Client: I have two sequences in front of me, a target and a small binder designed against it. The target is the SprT-like domain-containing protein from Spirosoma, perhaps just one domain of it: MPKLIEKSRRFIIELTPYNRQLYVSIAESDQRFKDGLLRFMDESLVEEWVELIGPQLPYQDGRTAAIRGSGIVLRLREFPTHNKHLSVIAHEVFHVVEFLFHSINLPHNAEISSEAWAYMVAYVHHEIYQQIWPPKE
The starting binder, 89 residues long: MSKFEEAVKALVKAFFDAVKRAKKAFEEYGKRKASRKANAIYDEMVDRLEEELEKYADKVDERERETALTFAKQLAEKYLDEVDEISSR

Structure prediction before any mutation:
């Protein structure tokens, strides 16, 4: 049957143990994205996030950005339903971990940090999938 | 009561049932687990809203169907706003 109501998501992932947060917004209008951010961060920063991520989303399947001192934001244009959306998520999750480790000066280096990178990529994927496809009650 | 009024009442009931379940989840669980449960409840509520719209689709006129659909979409968005308010406490 055709879908009449498009689903969306908004949630925060704690990036443990680094004391950083990832804000995730999926399939939300620019206005709802802004409204969601206003509940979680200072109004002065929300306009900066909206300017950074909002105008580009209609032309991109996903977007990840970081604002110094405030956190990391991941936006997806569409609710994930097919394999192509998993590829978009993988692309964006790499950027999330890249921003996270940059913020703590941990370079991506096979001899120094590869296991920390591998762990965080897997962790972030797991947390996102738990919110997108939560177990039924 | 008209068929349109019946449809609107059914949509509102689906919304309030979902909000009540979400509040209970945040009372019983930590924020992380309650957030996942609230998203599962959202998905079930959206399915229920669509079921009610389909149930009444041939019992109301075209304007009434469009109004009910618009209202159902507003309820789905309102649910997410309610969850944000609950989780911020």
């Amino acid at each position: 049957m055709p879908k009449l109501i498009e689903k969306s998501r908004r949630f925060i992932i704690e990036l443990t143990p680094y004391n950083r947060q990832l804000y995730v917004s999926i399939a939300e209008s620019d206005q709802r994205f802004k409204d969601g951010l206003l509940r979680f961060m200072d109004e002065s920063l929300v306009e900066e996030w909206v300017e950074l991520i909002g105008p580009q989303l209609p032309y991109q399947d996903g977007r990840t950005a970081a604002i110094r001192g405030s956190g990391i934001v991941l936006r997806l244009r569409e609710f994930p339903t097919h394999n192509k959306h998993l590829s978009v998520i993988a692309h964006e999750v790499f950027h999330v971990v890249e921003f996270l480790f940059h913020s703590i000066n941990l370079p991506h280096n096979a001899e120094i940090s590869s296991e920390a990178w591998a762990y965080m990529v897997a962790y972030v994927h797991h947390e996102i999938y738990q919110q997108i496809w939560p177990p039924k009650e | 009561m008209s068929k349109f009024e019946e449809a609107v009442k059914a949509l509102v009931k689906a919304f309030f049932d979902a909000v009540k379940r979400a509040k209970k989840a945040f009372e019983e669980y930590g924020k992380r687990k309650a957030s996942r449960k609230a998203n599962a409840i959202y998905d079930e509520m959206v399915d229920r809203l669509e079921e009610e719209l389909e149930k009444y689709a041939d019992k109301v006129d075209e304007r009434e169907r469009e109004t009910a659909l618009t209202f159902a979409k507003q309820l789905a968005e309102k649910y997410l706003d309610e969850v944000d308010e609950i989780s911020s406490r």
How does this design sit on the target?

Consultant: Two of its helices do the work. The second helix runs along the target's N-terminal stretch, where the binder's Val46, Leu49 and Leu53 cover the target's Leu4 and Ile5, and Tyr42 and Asp43 meet Lys7 and Arg9. The same helix reaches the target's C-terminal end through Asn39 and Ala40, near Gln131 and Pro134. The third helix is acidic: the binder's Asp81, Asp84 and Glu85 pair with the target's Arg10, Arg32 and Arg39. Bear in mind that both the structures and the binding effects we discuss are computed estimates, and no experiment has tested them.

Client: The first round is S35H/A72R. The binder's Ser35 hydrogen-bonds to the target's Gln131, and its Ala72 only grazes Ile5. Compared with the parent, is this version predicted to bind better?

Consultant: No, predicted binding declines sharply, so the parent stays as it is. The model finds no placement it can trust for either His35 or Arg72. One plausible reason is that Arg72 puts a large, charged side chain beside greasy Ile5, but the two edits come together and the blame can't be divided.

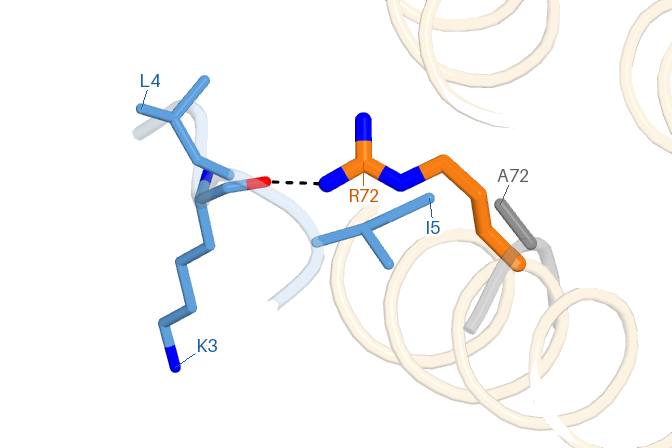
Close-up of A72R near the target's Lys3, Leu4 and Ile5, with the old side chain in gray, the new one in orange and the target's residues in blue. Dashes in these pictures mark polar contacts in a single prediction; some don't hold up in repeat predictions, and the text doesn't count them.

Client: Next is R36K/E54I. The binder's Arg36 lies against the target's Gln130, while Glu54 has only a faint contact with Met1. Is predicted binding impaired?

Consultant: Not at all; it's predicted to be enhanced, and both edits join the parent. Lys36 still lies against Gln130 and now hydrogen-bonds to it, while Ile54 lightly touches the target's Leu4. Swapping a charge for a hydrophobic side chain near Leu4 may help, though neither edit is tested alone. There is a cost too: the binder's Lys37 loses its salt bridge with the target's Glu137.

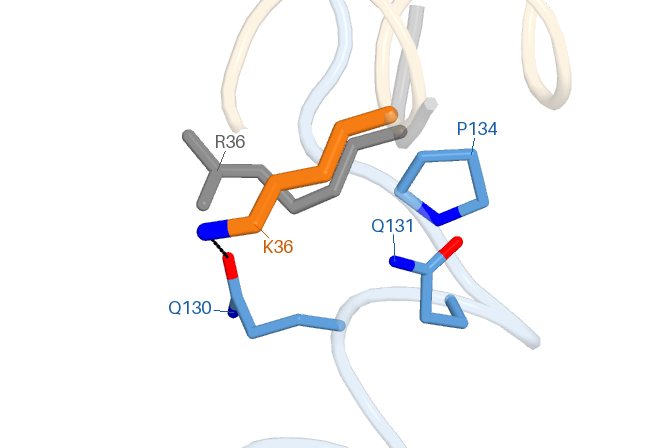
Close-up of R36K with the target's Gln130, Gln131 and Pro134.

Client: Now E85A, on that new parent. The binder's Glu85 forms a salt bridge with the target's Arg39. Real talk, is losing it bad news for predicted binding?

Consultant: No, it's neutral news: the prediction is about level, and the parent keeps Glu85. Ala85 has no lasting contact with the target. The neighboring acids may cover for it, since the binder's Glu77 gains a salt bridge with Arg32 and Asp84 gains a backbone hydrogen bond to Arg39. Ser35 and Asn39, however, lose hydrogen bonds to the target's Gln131.

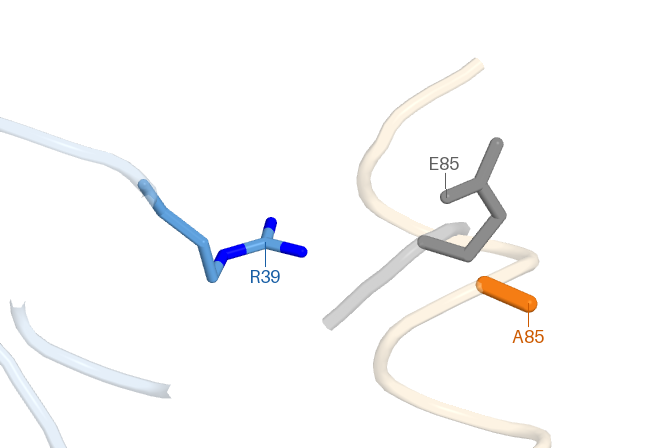
Close-up of E85A with the target's Arg39.

Client: D43Y/A72S is next. The binder's Asp43 packs against the target's Lys7 and forms salt bridges with Lys7 and Arg9; Ala72 just brushes Ile5. Does the pair weaken or strengthen predicted binding?

Consultant: It weakens it, and by a large margin, so the parent is unchanged. Neither Tyr43 nor Ser72 gets a placement the model trusts. Tyrosine has no negative charge to offer Lys7 and Arg9, which is a likely part of the problem, although this round can't separate it from the edit at 72.

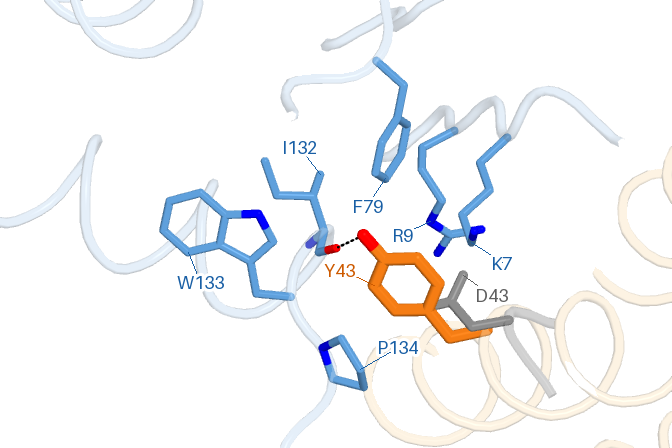
Close-up of D43Y with the target's Lys7, Arg9, Phe79, Ile132, Trp133 and Pro134.

Client: Let's go to E50K. The binder's Glu50 lies against the target's Leu4 and Ile5, and its side chain hydrogen-bonds to the backbone of both. Compared with the parent, is binding predicted to improve?

Consultant: No, it's predicted to decline severely, and Glu50 stays. Lys50 packs on Pro2 and Ile5 instead, and the backbone hydrogen bonds are gone. Nearby, the binder's Leu53 also loses its packing on Leu4. The likely reason is the loss of those hydrogen bonds, perhaps made worse by adding positive charge to a stretch that already holds the target's Lys3 and Lys7.

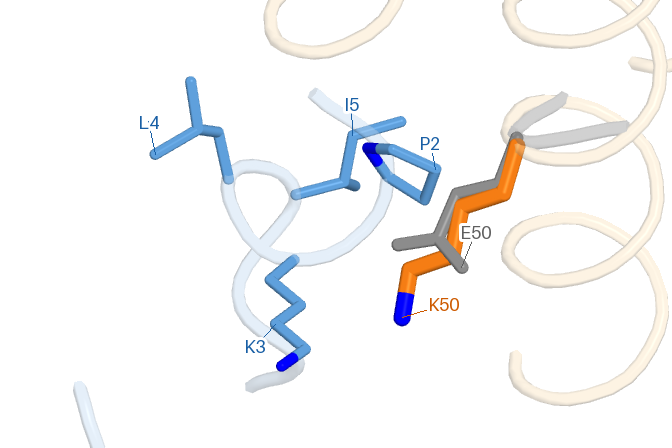
Close-up of E50K with the target's Pro2, Lys3, Leu4 and Ile5.

Client: What about E50D, at the same spot? It keeps the negative charge of Glu50 on a shorter side chain. Is predicted binding impaired?

Consultant: No, it's preserved, at about the parent's level, so the edit isn't carried forward. Asp50 still hydrogen-bonds to the backbone of Leu4 and Ile5, and it packs on Lys3 and Leu4. Keeping those bonds probably explains the steady result. Around it, the binder's Leu53 gains contact with Ile5 and Ile54 with Pro2, while Ser35 loses its hydrogen bond to Gln131.

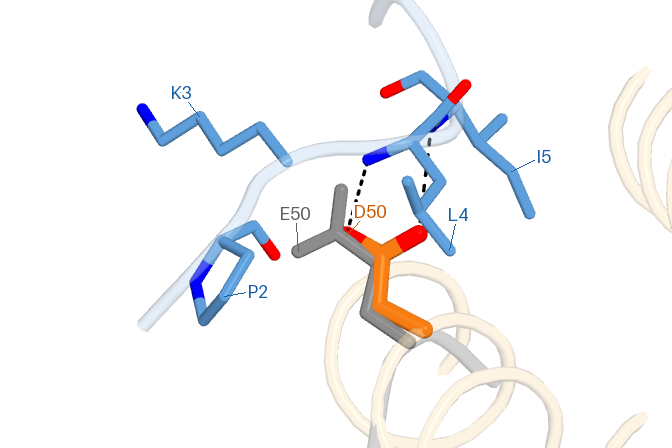
Close-up of E50D with the target's Pro2, Lys3, Leu4 and Ile5.

Client: Then K33I/A40K. The binder's Lys33 has no lasting contact with the target, and Ala40 packs on Pro134. Real talk, is this pair bad news for predicted binding?

Consultant: Yes, predicted binding suffers, clearly though not drastically, and the parent stands. Ile33 still touches nothing steadily. Lys40 trades the packing on Pro134 for glancing contacts along the target's residues 134 to 137. A small, nonpolar alanine probably suits Pro134 better than a long, charged lysine, but K33I may contribute as well.

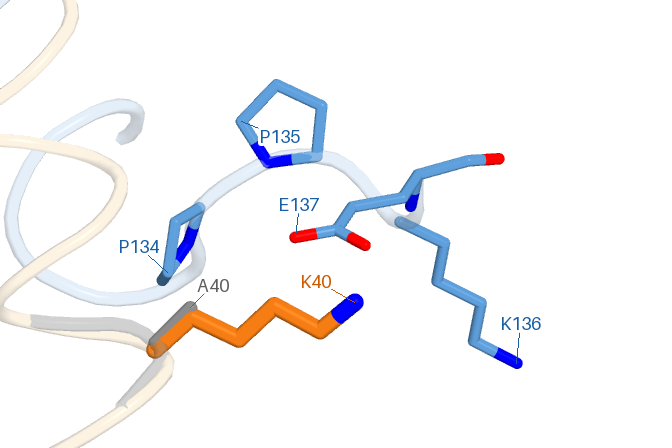
Close-up of A40K with the target's Pro134, Pro135, Lys136 and Glu137.

Client: The next round is A76G/L80F, on the third helix. The binder's Ala76 skims Ile5, and Leu80 packs on the target's Ser8. Does this weaken or strengthen predicted binding?

Consultant: It weakens it badly, so neither edit is kept. Gly76 has no steady contact, and Phe80 makes only light ones with Ser8, Arg10 and Arg32. Phenylalanine's bulk may fit poorly here, or glycine, which tends to loosen helices, may be at fault; the round doesn't say which. A new salt bridge between the binder's Glu50 and the target's Lys3 doesn't rescue it.

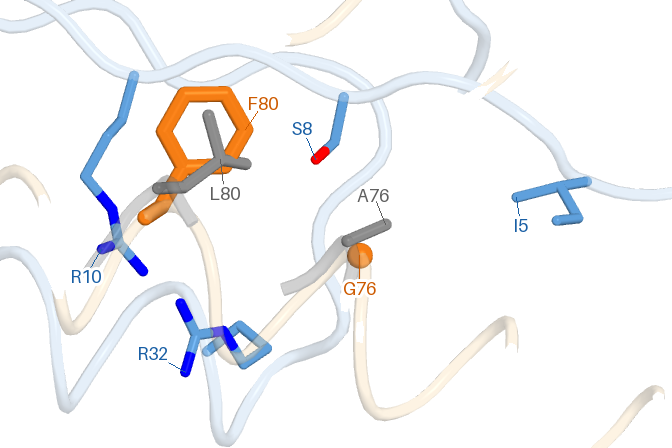
Close-up of L80F and A76G with the target's Ile5, Ser8, Arg10 and Arg32.

Client: Back to position 50 with E50Q. The parent's Glu50 is still hydrogen-bonded to the backbone of Leu4 and Ile5. Is the glutamine version predicted to bind better than the parent?

Consultant: No, the two are predicted to be on a par, and the parent keeps Glu50. Gln50 holds both backbone hydrogen bonds and packs on Ile5. That suggests polarity matters more here than negative charge. Elsewhere the changes are mixed: the binder's Arg32 loses its salt bridge with the target's Glu127, while Leu80 gains packing on the target's Arg32.

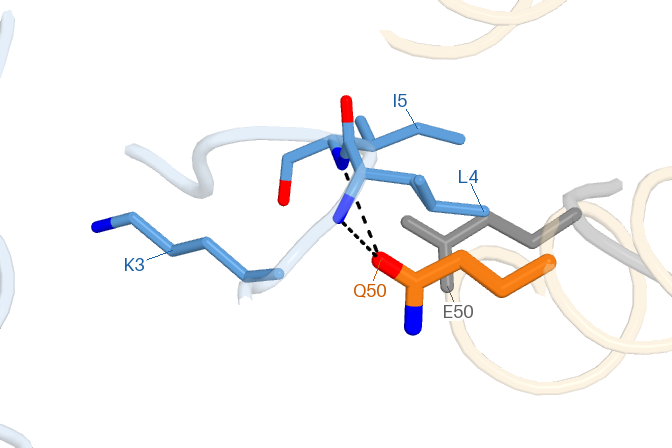
Close-up of E50Q with the target's Lys3, Leu4 and Ile5.

Client: Now L80I, a single edit. The parent's Leu80 packs on the target's Ser8. Is predicted binding impaired?

Consultant: Not at all; it's predicted to be enhanced, and Ile80 joins the parent. It packs on Arg10 as well as Ser8. Isoleucine is as hydrophobic as leucine and similar in size, so the gain may come from its different shape, which seems to suit this spot. The binder's Asp84 does give up its packing on Arg10.

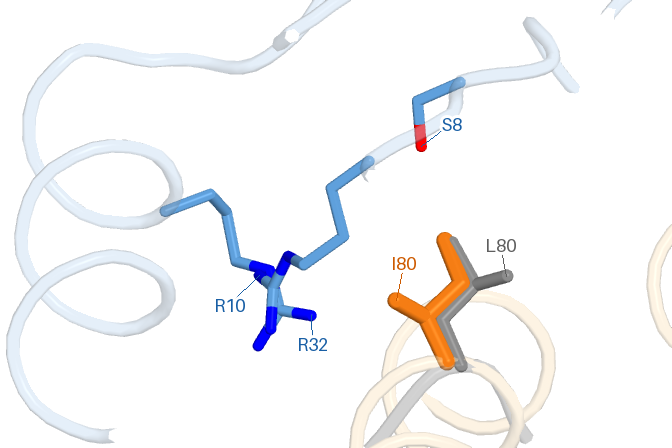
Close-up of L80I with the target's Ser8, Arg10 and Arg32.

Client: With that in the parent, consider Y42A. The binder's Tyr42 packs on the target's Lys7 and hydrogen-bonds to the backbone of Ser8. Real talk, is removing it bad news for predicted binding?

Consultant: Yes, predicted binding suffers heavily, and Tyr42 stays. The model has no reliable placement for Ala42. Alanine has neither the ring to cover Lys7 nor a polar group to reach Ser8, which probably accounts for much of the loss.

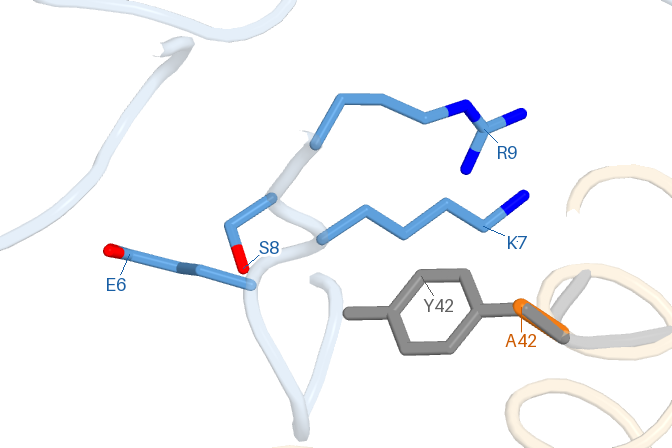
Close-up of Y42A, laid onto the earlier design's pose, with the target's Glu6, Lys7, Ser8 and Arg9.

Client: R21L moves to the first helix. The binder's Arg21 makes only a marginal contact with the target's Glu137. Does the edit weaken or strengthen predicted binding?

Consultant: It weakens it greatly, so the parent keeps Arg21. Leu21 has no dependable placement. Leucine can't offer a positive charge to Glu137, but so slight a contact hardly explains so large a drop. The cause remains open.

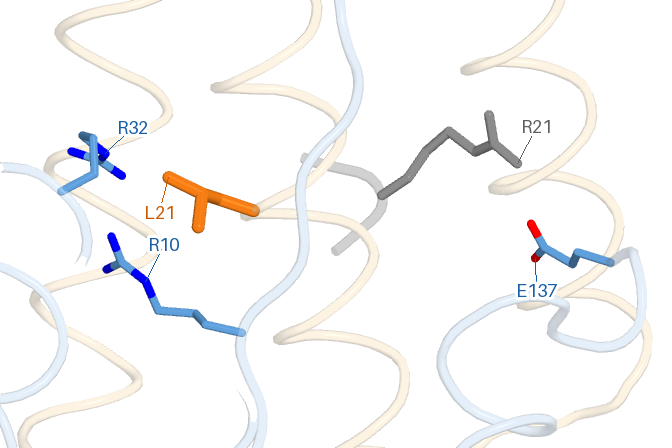
Close-up of R21L, laid onto the earlier design's pose, with the target's Arg10, Arg32 and Glu137.

Client: Position 50 again, this time E50M. Glu50 combines packing on Leu4 and Ile5 with hydrogen bonds to their backbone. Compared with the parent, does methionine improve predicted binding?

Consultant: No, predicted binding declines, by a clear but not extreme amount, and Glu50 remains. Met50 still packs on both Leu4 and Ile5, but the hydrogen bonds are gone. The likely lesson is that greasy contact alone doesn't make up for a lost polar one.

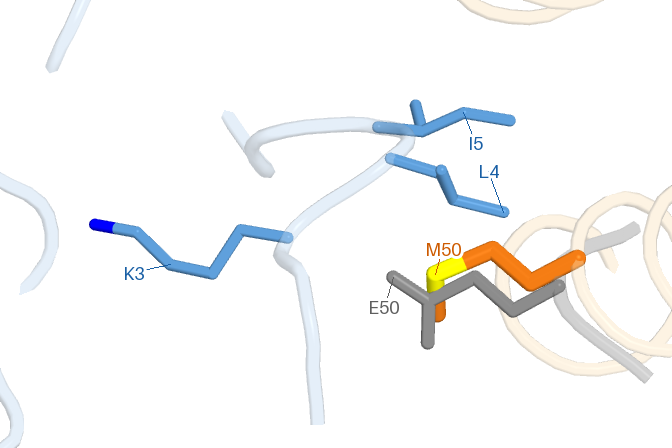
Close-up of E50M with the target's Lys3, Leu4 and Ile5.

Client: And E50N, which puts a short, uncharged, polar side chain where Glu50 makes those same contacts? Is predicted binding impaired?

Consultant: Not at all; it's predicted to be enhanced, and Asn50 enters the parent. It packs on Leu4 and hydrogen-bonds to the backbone of Ile5. Nearby, the binder's Asn39 gains packing on Pro134, Tyr42 on Ser8 and Ile54 on Leu4, while Lys36, Leu53 and Ile80 each lose a contact. A compact polar group seems to suit this spot, but the contacts don't show why it beats aspartate or glutamine.

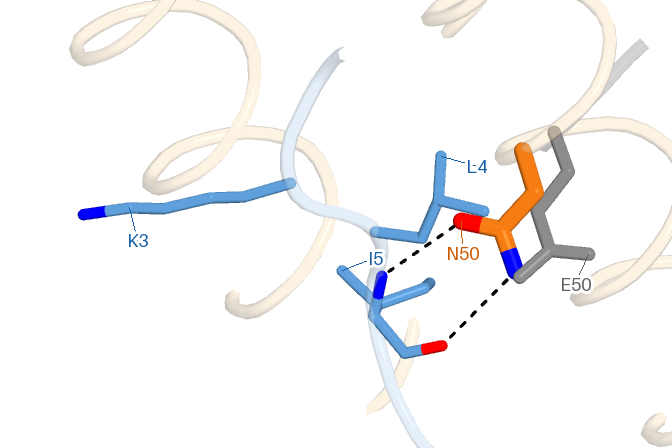
Close-up of E50N with the target's Lys3, Leu4 and Ile5.

Client: D43W returns to Asp43, which packs on the target's Lys7 and forms a salt bridge with Arg9. Real talk, is tryptophan bad news for predicted binding?

Consultant: Yes, predicted binding suffers severely, and the parent keeps Asp43. Trp43 does find surface to cover, packing on the target's Lys7 and Phe79, but the salt bridge with Arg9 is lost. An aromatic ring probably can't replace the negative charge here. This edit stands alone, so the fault lies with the change at 43.

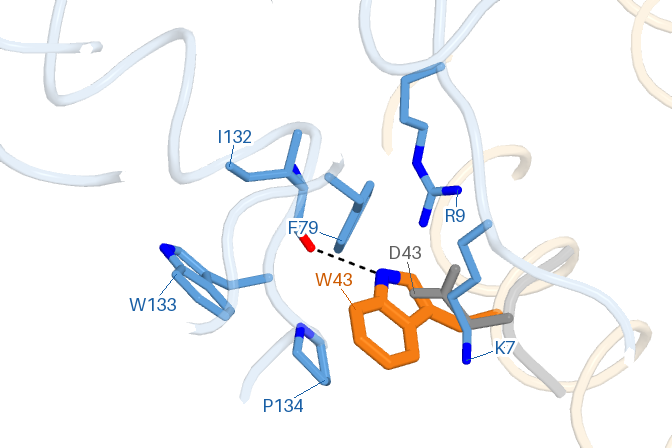
Close-up of D43W with the target's Lys7, Arg9, Phe79, Ile132, Trp133 and Pro134.

Client: Now K37N. In the parent, the binder's Lys37 has just a slight contact with the target's Glu137. Does the edit weaken or strengthen predicted binding?

Consultant: Neither; it's predicted to hold steady, and the parent isn't changed. Asn37 has no lasting contact, and the binder's Ala40 loses its packing on Pro134. Since Lys37 contributes so little to begin with, a small effect is reasonable.

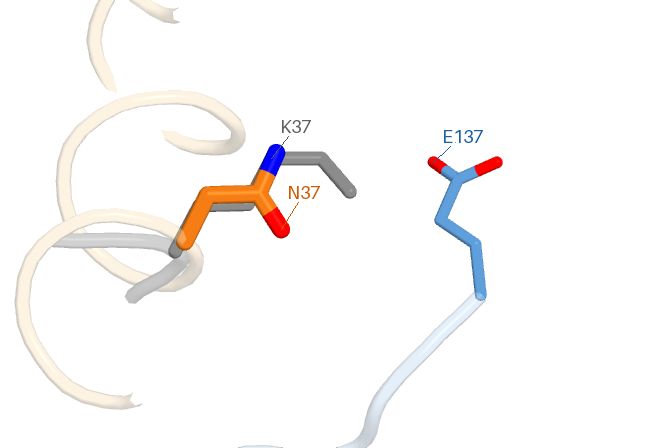
Close-up of K37N with the target's Glu137.

Client: Last, Y42A once more, now on the parent with Asn50. Tyr42 packs on the target's Lys7 and Ser8 and hydrogen-bonds to the Ser8 backbone. Is the alanine version predicted to bind any better than the parent?

Consultant: No, predicted binding again falls a long way, and Tyr42 stays. Ala42 makes no steady contact, and the binder's Asn39 loses its packing on Pro134. The likely reason is unchanged: alanine is too small and nonpolar to do tyrosine's job.

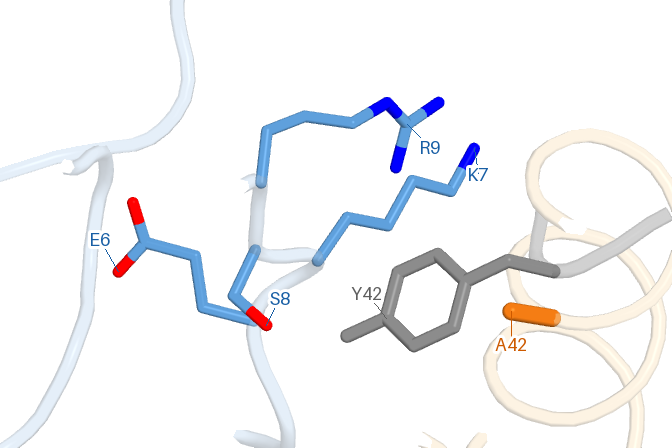
Close-up of Y42A with the target's Glu6, Lys7, Ser8 and Arg9.

Client: So which design comes out on top?

Consultant: The parent from the E50N round, which carries R36K/E54I/L80I/E50N relative to the start. It is predicted to bind far better than the starting design, and its modeled interface is a confident one. Its sequence: MSKFEEAVKALVKAFFDAVKRAKKAFEEYGKRKASKKANAIYDEMVDRLNEELIKYADKVDERERETALTFAKQLAEKYIDEVDEISSR

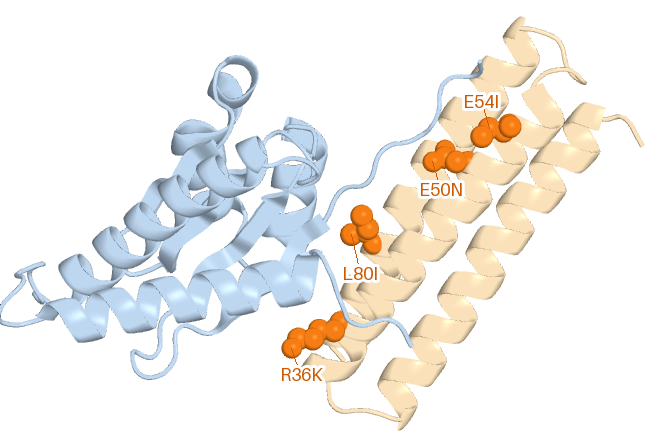
The whole final complex, with the target in pale blue, the binder in pale orange and the side chains that differ from the start as orange spheres.

Client: What, then, does this target want from a binder?

Consultant: The predictions favor a second helix that matches the target's N-terminal stretch residue by residue. Position 42 needs tyrosine, to cover Lys7 and reach the Ser8 backbone; alanine fails there on two different parents. Position 43 needs a negative charge for Lys7 and Arg9, and tryptophan alone is enough to spoil it. Position 50 needs a polar side chain that can hydrogen-bond to the backbone at Leu4 or Ile5. Asparagine is the best of those tried, glutamate, aspartate and glutamine are roughly equal to one another, and methionine and lysine are worse.

Around these, hydrophobic residues belong against Leu4 and Ile5, as Val46, Leu49 and Leu69 show in the final model, though none of them is tested by an edit. Ile54 fits that pattern, but its benefit can't be separated from that of Lys36. At position 80, isoleucine is favored over leucine; phenylalanine looks risky, though it is tried only alongside A76G. Position 40 probably wants something small against Pro134, with the same kind of doubt, because A40K comes with K33I.

On the third helix, keep acids facing Arg10, Arg32 and Arg39. Glu85 alone appears dispensable, while Asp81 and Asp84 are untested. Lys37 tolerates change. Arg21 is best left alone, even though its contacts don't explain why. Above all, avoid giving up the charge at 43 or the hydrogen bonding at 50 for extra bulk or grease.